User: Which surface of the target does this nanobody cover? The target is a helix-turn-helix domain-containing protein from Pseudanabaena.

Target sequence: MNTDTDLESPLMRLRTLRRITQRELADALNVSVTTIKNWESGRSVPTLSIGQFKTLMKTLRIKNIEELPDSFAPQPIEDPPDDD

Starting nanobody: QVQLQESGGGLVQAGGSLRLSCAASGTTISSATVGWYRQAPGKEREFVATIIRDGIILYADSVKGRFTISRDNAKNTVYLQMNSLKPEDTAVYYCAVSRRKGLYDESDYDYWGQGTQVTVSS

Here is the predicted structure of the unmutated complex.
């Protein structure tokens, strides 16, 4: 299945859980699609203004700080997501 | 008994650079949210920068591109590299730590340092 992708970006997982494309997220944050791709691949660390960060939280429906992932870069999948 | 000790402040000419340090004891900062705030005379304390745990960095618009926040987990120390300093950067700079999943509001931070003065002359 995903044998060559043992890592998963929490940003990609949250985004796809909400059925939001990379372009839709880029548009909401007023950044390029390439920027979103770089965050999800771990190529760059997300660096945001407070306004962009509030928009990110709202767009991904992260309602409290306990729901915020520690990092958006690809991480080992310790427990399979079962949100669906 | 968490203690934060800022250092590295001082007087510098406009265009210059300073590096602030915040050494933490009584907690491990590697899993914490750490941030810098500043207060100029006659103004309210304002957000400067934060590292939200390990994965997200926020900056105030006024410092983005000039200041860099970083962390050295081995030294349990957070840094603020300030380049291209301007007179309006003159303020007392405070470091702060939230052991929970704090964000960028002052109320999210549990512990604060005493502050270090940065003065930028024109």
């Amino acid at each position: 299945m995903n044998t060559d992708t043992d890592l998963e970006s929490p940003l990609m997982r949250l985004r796809t859980l909400r059925r939001i494309t990379q372009r839709e997220l880029a548009d909401a944050l007023n950044v390029s699609v390439t920027t979103i791709k770089n965050w999800e691949s771990g190529r760059s660390v997300p660096t945001l203004s407070i306004g962009q960060f509030k928009t990110l939280m709202k767009t991904l429906r992260i309602k409290n700080i306990e729901e915020l992932p520690d990092s958006f870069a690809p991480q080992p999948i310790e427990d399979p997501p079962d949100d669906d | 008994q968490v203690q934060l000790q800022e250092s590295g402040g001082g007087l510098v000419q406009a265009g210059g650079s300073l590096r602030l340090s915040c050494a933490a004891s009584g907690t491990t900062i590697s899993s914490a949210t750490v941030g810098w705030y500043r207060q100029a005379p006659g103004k309210e304390r304002e957000f400067v920068a934060t590292i939200i745990r390990d994965g997200i960095i926020l900056y105030a618009d006024s410092v983005k591109g000039r200041f860099t926040i970083s962390r050295d987990n081995a030294k349990n120390t957070v840094y603020l590299q300030m380049n291209s300093l301007k007179p309006e950067d003159t303020a007392v700079y405070y470091c702060a730590v939230s052991r929970r999943k704090g964000l960028y509001d002052e109320s999210d931070y549990d512990y604060w340092g005493q502050g270090t003065q940065v003065t930028v002359s024109s």

Expert: It covers a short strand and the neighbouring helices and loops, a largely hydrophobic surface that includes target L48, I50, F53 and L68, along with acidic E66 and D70. All structures and outcomes here are computed predictions, with no binding measured. Numbering runs sequentially along each chain, not by an antibody scheme.

User: Binder L103, in CDR3, rests against target F53 and I65. Is L103G a gain-of-affinity replacement?

Expert: Yes, predicted affinity improves, making this the best design so far. Glycine keeps no stable contact, but binder I52 now reaches target L68, and framework K64 meets target L48 and S49. Removing the side chain may let the nanobody settle differently.

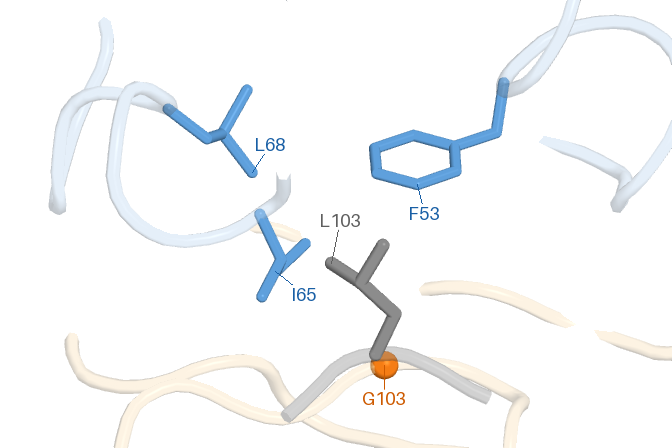
L103G beside target F53, I65 and L68, with the old side chain gray, the new residue orange and target residues blue. Throughout, dashed lines are the polar contacts of just the one model drawn; the description keeps to bonds found in a majority of the models.

User: Binder I56, in CDR2, touches target L68 and F72. Is I56L likely to reinforce the interaction?

Expert: No, it is predicted to stay as is, so I56 remains. Leucine keeps both partners and adds target P46 and F53, without evident benefit.

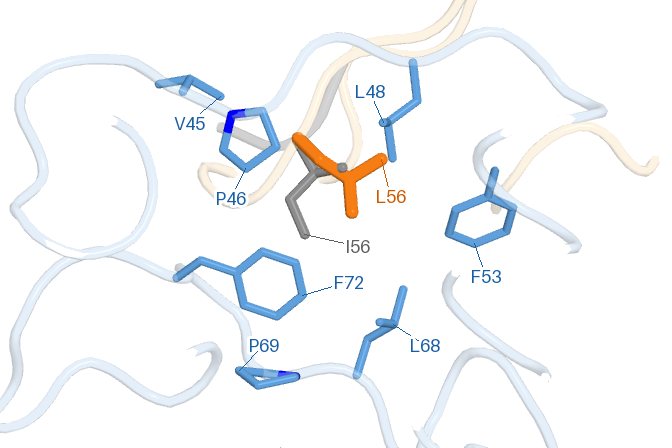
I56L among target P46, F53, L68 and F72.

User: Binder L58, in CDR2, lies against target L48 and F53. Should L58I be avoided?

Expert: Not necessarily; it is modelled as neutral here, and is not kept. Isoleucine trades target L48 for I50, while binder I52 and K101 stop packing against target L68. The gains and losses may cancel.

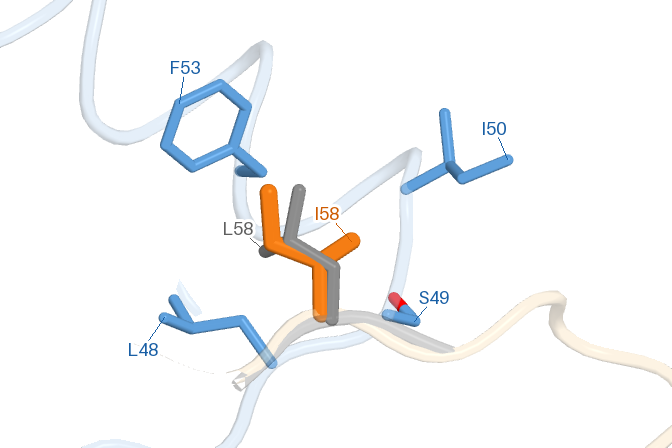
L58I beside target L48, I50 and F53.

User: Binder I52, in CDR2, contacts target F53 and L68. True or false: I52V strengthens binding.

Expert: False; predicted binding gets weaker. Valine only grazes target D70, and binder K101 shifts its packing from target L68 to D70. In these surroundings, the shorter side chain probably leaves hydrophobic surface uncovered.

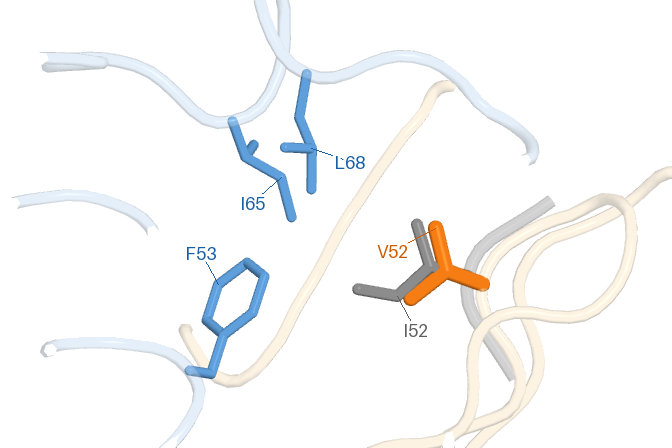
I52V near target F53, I65 and L68.

User: Binder R53 and K101 form salt bridges with target D70, while binder L58 and Y104 both touch target F53. Is the R53S, L58Q, K101T, Y104A mutant better, worse or a tie?

Expert: Far worse in the prediction, with no reliable placement on the target. Losing positive charges and hydrophobic bulk together could explain it, but no single replacement can be blamed.

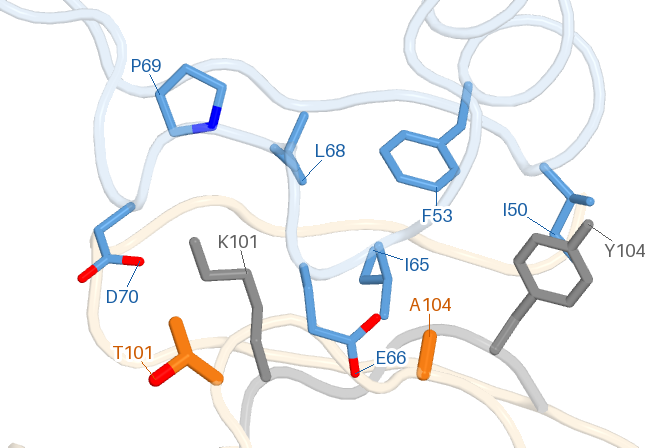
K101T and Y104A laid onto the earlier design's pose, near target I50, F53, E66 and D70.

User: Is L58G, which removes the binder side chain touching target L48 and F53, a gain-of-affinity replacement?

Expert: No, expected affinity falls sharply, and no convincing complex emerges. This position probably needs a hydrophobic side chain, and glycine may also loosen the binder strand.

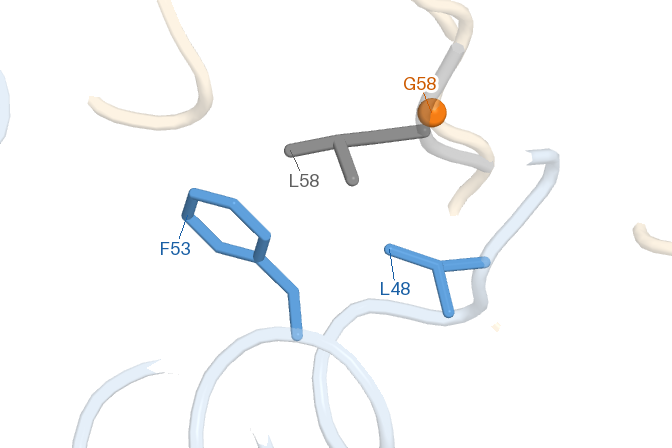
L58G laid onto the earlier design's pose, beside target L48 and F53.

User: Binder I57, in CDR2, leans on target V45 and T47, and its backbone hydrogen-bonds to target P46 and L48. Is I57T likely to reinforce the interaction?

Expert: No, it is predicted to undermine it. Threonine keeps the backbone pairing and adds hydrogen bonds to target P46 and T47, but loses the packing. Binder I52 and K101 also stop resting on target L68. The polar bonds apparently cannot make up for the nonpolar contact.

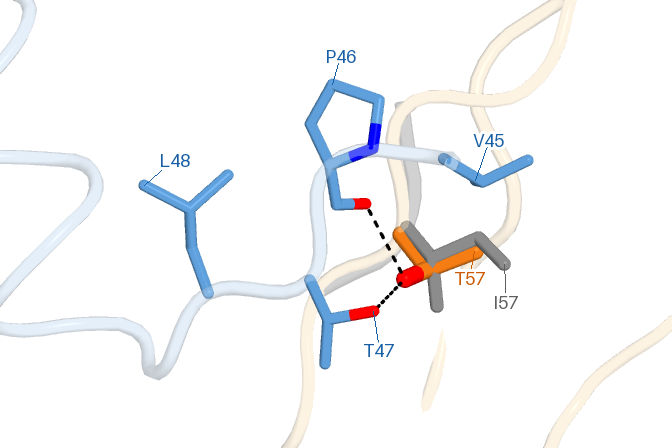
I57T along target V45, P46, T47 and L48.

User: Binder L58 and Y104 touch target F53, binder Y59 pairs with the target strand, and binder G102 grazes target I65. Tag the L58M, Y59G, G102E, Y104R mutant: better, worse or tie.

Expert: Worse, by a large computed margin, with no dependable binding geometry. Removing both aromatic rings is a plausible cause, though the four effects cannot be separated.

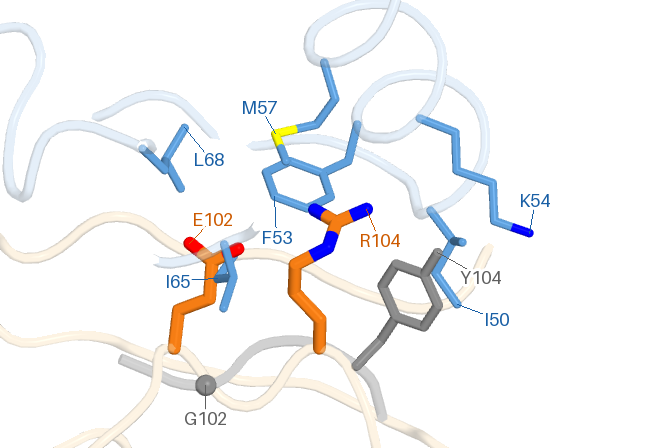
Y104R and G102E laid onto the earlier design's pose, near target I50, F53, K54 and I65.

User: Binder T33, in CDR1, has no lasting contact, and G55 only skims the target. Binder I52 and I56 both touch target L68. Should the combination T33S, I52V, G55V, I56L be avoided?

Expert: No, it boosts predicted binding, and all four enter the best design so far. Binder V55 now covers target L68, D70 and F72, binder L56 meets target P46 and F53, and binder V52 meets target I65. Binder S33 stays clear, and the hydrogen bond to the target L68 backbone passes from binder K101 to R53. Since I52V alone hurts and I56L alone ties, the gain may come from V55 or from joint repacking.

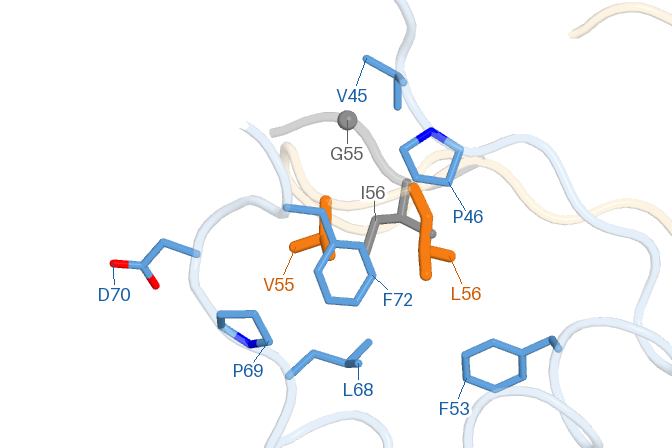
I56L and G55V among target P46, F53, L68, D70 and F72.

User: Binder D105, in CDR3, makes no consistent contact. True or false: D105R strengthens binding.

Expert: False; modelled binding is essentially unchanged, so D105 stays. Arginine also finds no partner, which probably explains why reversing the charge matters little.

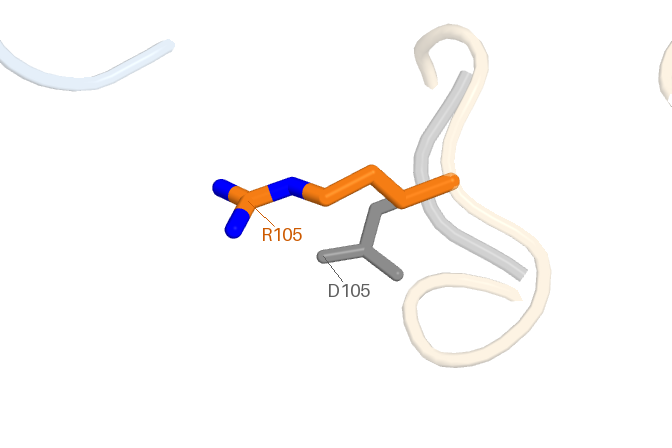
D105R, with no target residue close enough to draw.

User: Binder V55 sits against target L68, D70 and F72. Is V55A better, worse or a tie?

Expert: A predicted tie, so V55 stays. Alanine gives up that packing, but the backbones of binder D54 and A55 hydrogen-bond to target D70, which also regains its salt bridge with binder R53. These polar contacts may compensate.

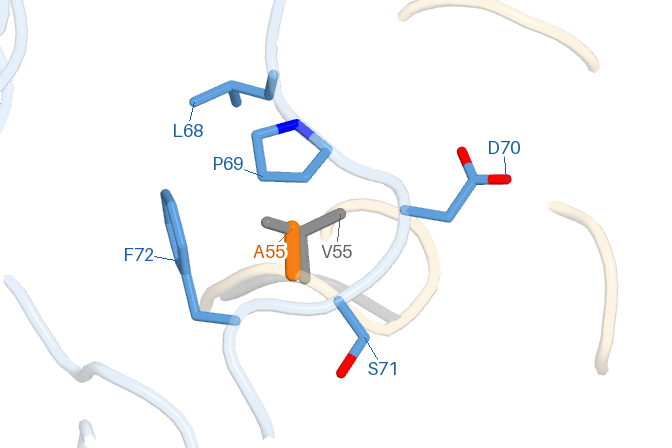
V55A beside target L68, D70 and F72.

User: Binder Y104, in CDR3, covers target I50 and F53. Is Y104F a gain-of-affinity replacement?

Expert: No, it reduces computed affinity. The ring keeps target F53 but leaves I50 for I65 and L68, which lose contacts with binder V52, R53 and V55. Without its hydroxyl, the ring may settle where it competes with CDR2.

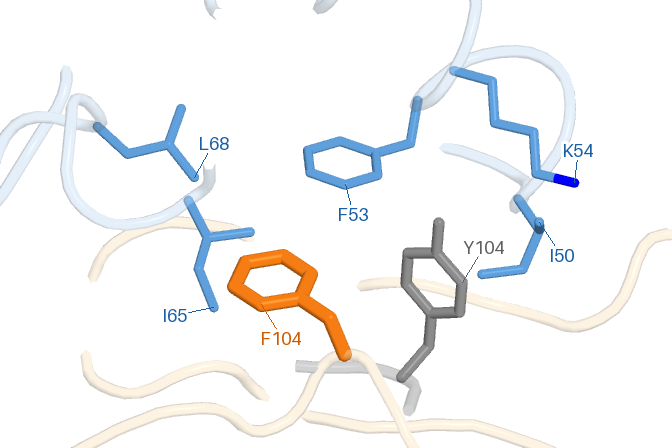
Y104F among target I50, F53, I65 and L68.

User: Binder G103 just brushes target I65. Is restoring leucine with G103L likely to reinforce the interaction?

Expert: No, the prediction leaves it about the same, and G103 stays. Leucine regains target F53 and I65, and binder K101 bonds to target L68 and D70, but CDR2 loses contacts with target I65 and L68. Glycine's earlier advantage seems to depend on its neighbours.

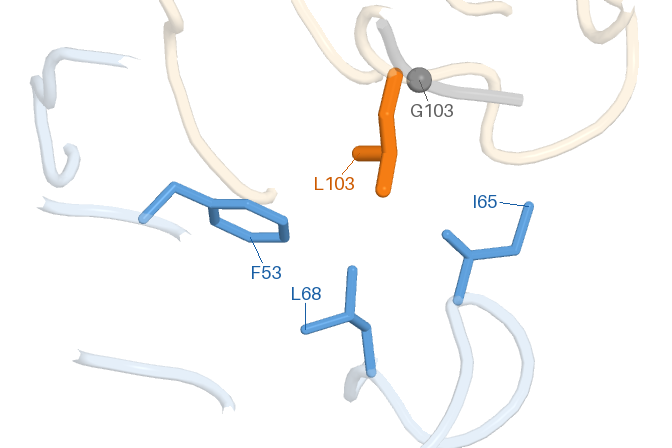
G103L beside target F53, I65 and L68.

User: Should V55I, which enlarges the binder side chain against target L68, D70 and F72, be avoided?

Expert: Yes, predicted binding drops. Isoleucine keeps target L68 and F72 and swaps D70 for P69 and S71. The contacts do not clearly explain the drop, though the site may suit nothing larger than valine.

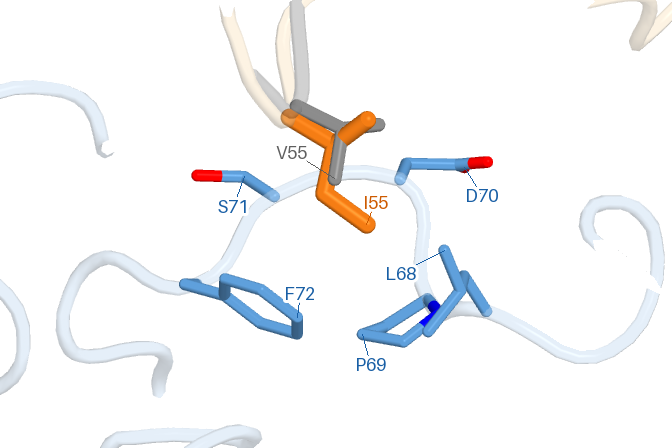
V55I beside target L68, P69, S71 and F72.

User: Binder K101 touches target E66, binder G103 grazes target I65, binder Y104 covers target I50 and F53, and binder S33 has no regular partner. True or false: combining S33T, K101R, G103L and Y104G strengthens binding.

Expert: False; it is expected to be much weaker. Binder L103 reaches target F53 and I65, but binder R101 hardly engages, T33 and G104 hold no contact, and K64 leaves the target strand. As G103L alone is neutral, the missing tyrosine is a reasonable but unproven suspect.

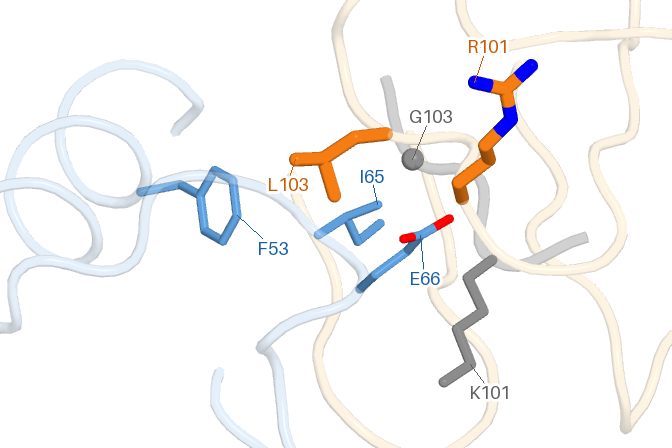
K101R and G103L near target F53, I65 and E66.

User: Binder L56 and Y104 both contact target F53, while binder G102 and G103 skim target I65. How would you tag the L56R, G102E, G103A, Y104N mutant?

Expert: Far worse as modelled, with no trustworthy docking. Charged and polar side chains probably suit this hydrophobic patch poorly, although no replacement is isolated.

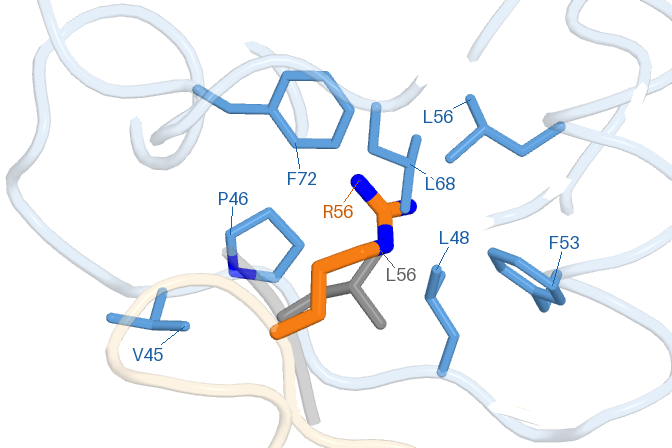
L56R laid onto the earlier design's pose, among target P46, F53, L68 and F72.

User: Binder L58 now touches target L48, I50 and F53. Is L58I a gain-of-affinity replacement in this setting?

Expert: Yes, predicted affinity improves, and it is kept. Isoleucine holds target I50 and F53, and binder R53 gains a hydrogen bond to the target I65 backbone. The same replacement ties earlier, so its branched shape may fit the remodelled CDR2 better.

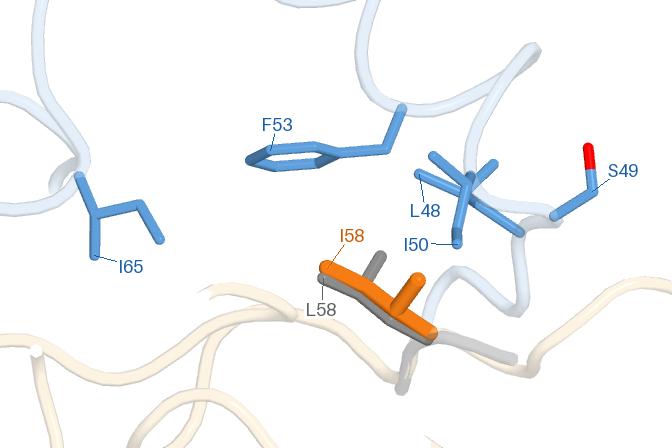
L58I near target L48, I50, F53 and I65.

User: Which design is best overall?

Expert: The one carrying T33S, I52V, G55V, I56L, L58I and L103G. It is predicted to be far better than the start, with a confidently modelled interface.

Final sequence: QVQLQESGGGLVQAGGSLRLSCAASGTTISSASVGWYRQAPGKEREFVATIVRDVLIIYADSVKGRFTISRDNAKNTVYLQMNSLKPEDTAVYYCAVSRRKGGYDESDYDYWGQGTQVTVSS

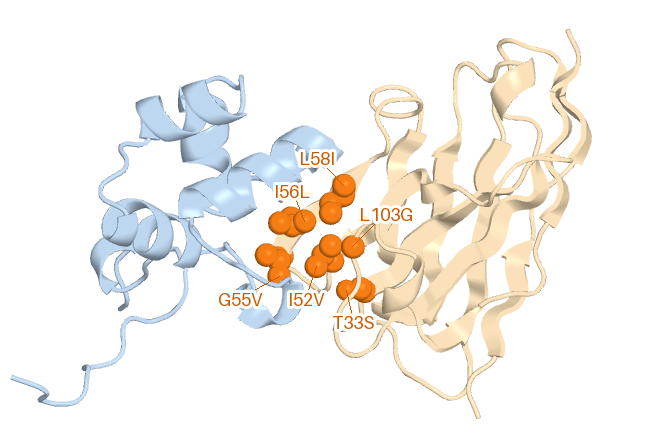
The final complex, with the target pale blue, the binder pale orange and side chains that differ from the start as orange spheres.

User: What does this target want from a binder?

Expert: The predictions favor backbone pairing surrounded by hydrophobic packing. Binder I57 and Y59 hydrogen-bond along target P46, L48 and I50, with framework F47 and K64 packing nearby. Target F53 is covered by aliphatic residues at binder positions 56 and 58 and by tyrosine at 104.

Binder position 55 suits valine or alanine against the target loop. Binder R53 supplies hydrogen bonds to the target backbone, and binder K101 offers a positive charge to target E66. Binder position 103 needs no side chain, and the best choices at 52 and 58 appear to depend on their neighbours.

On the binder, the predictions disfavor glycine at 58, threonine at 57, isoleucine at 55, phenylalanine at 104, and combinations that swap the hydrophobic contacts for tiny, polar or charged residues.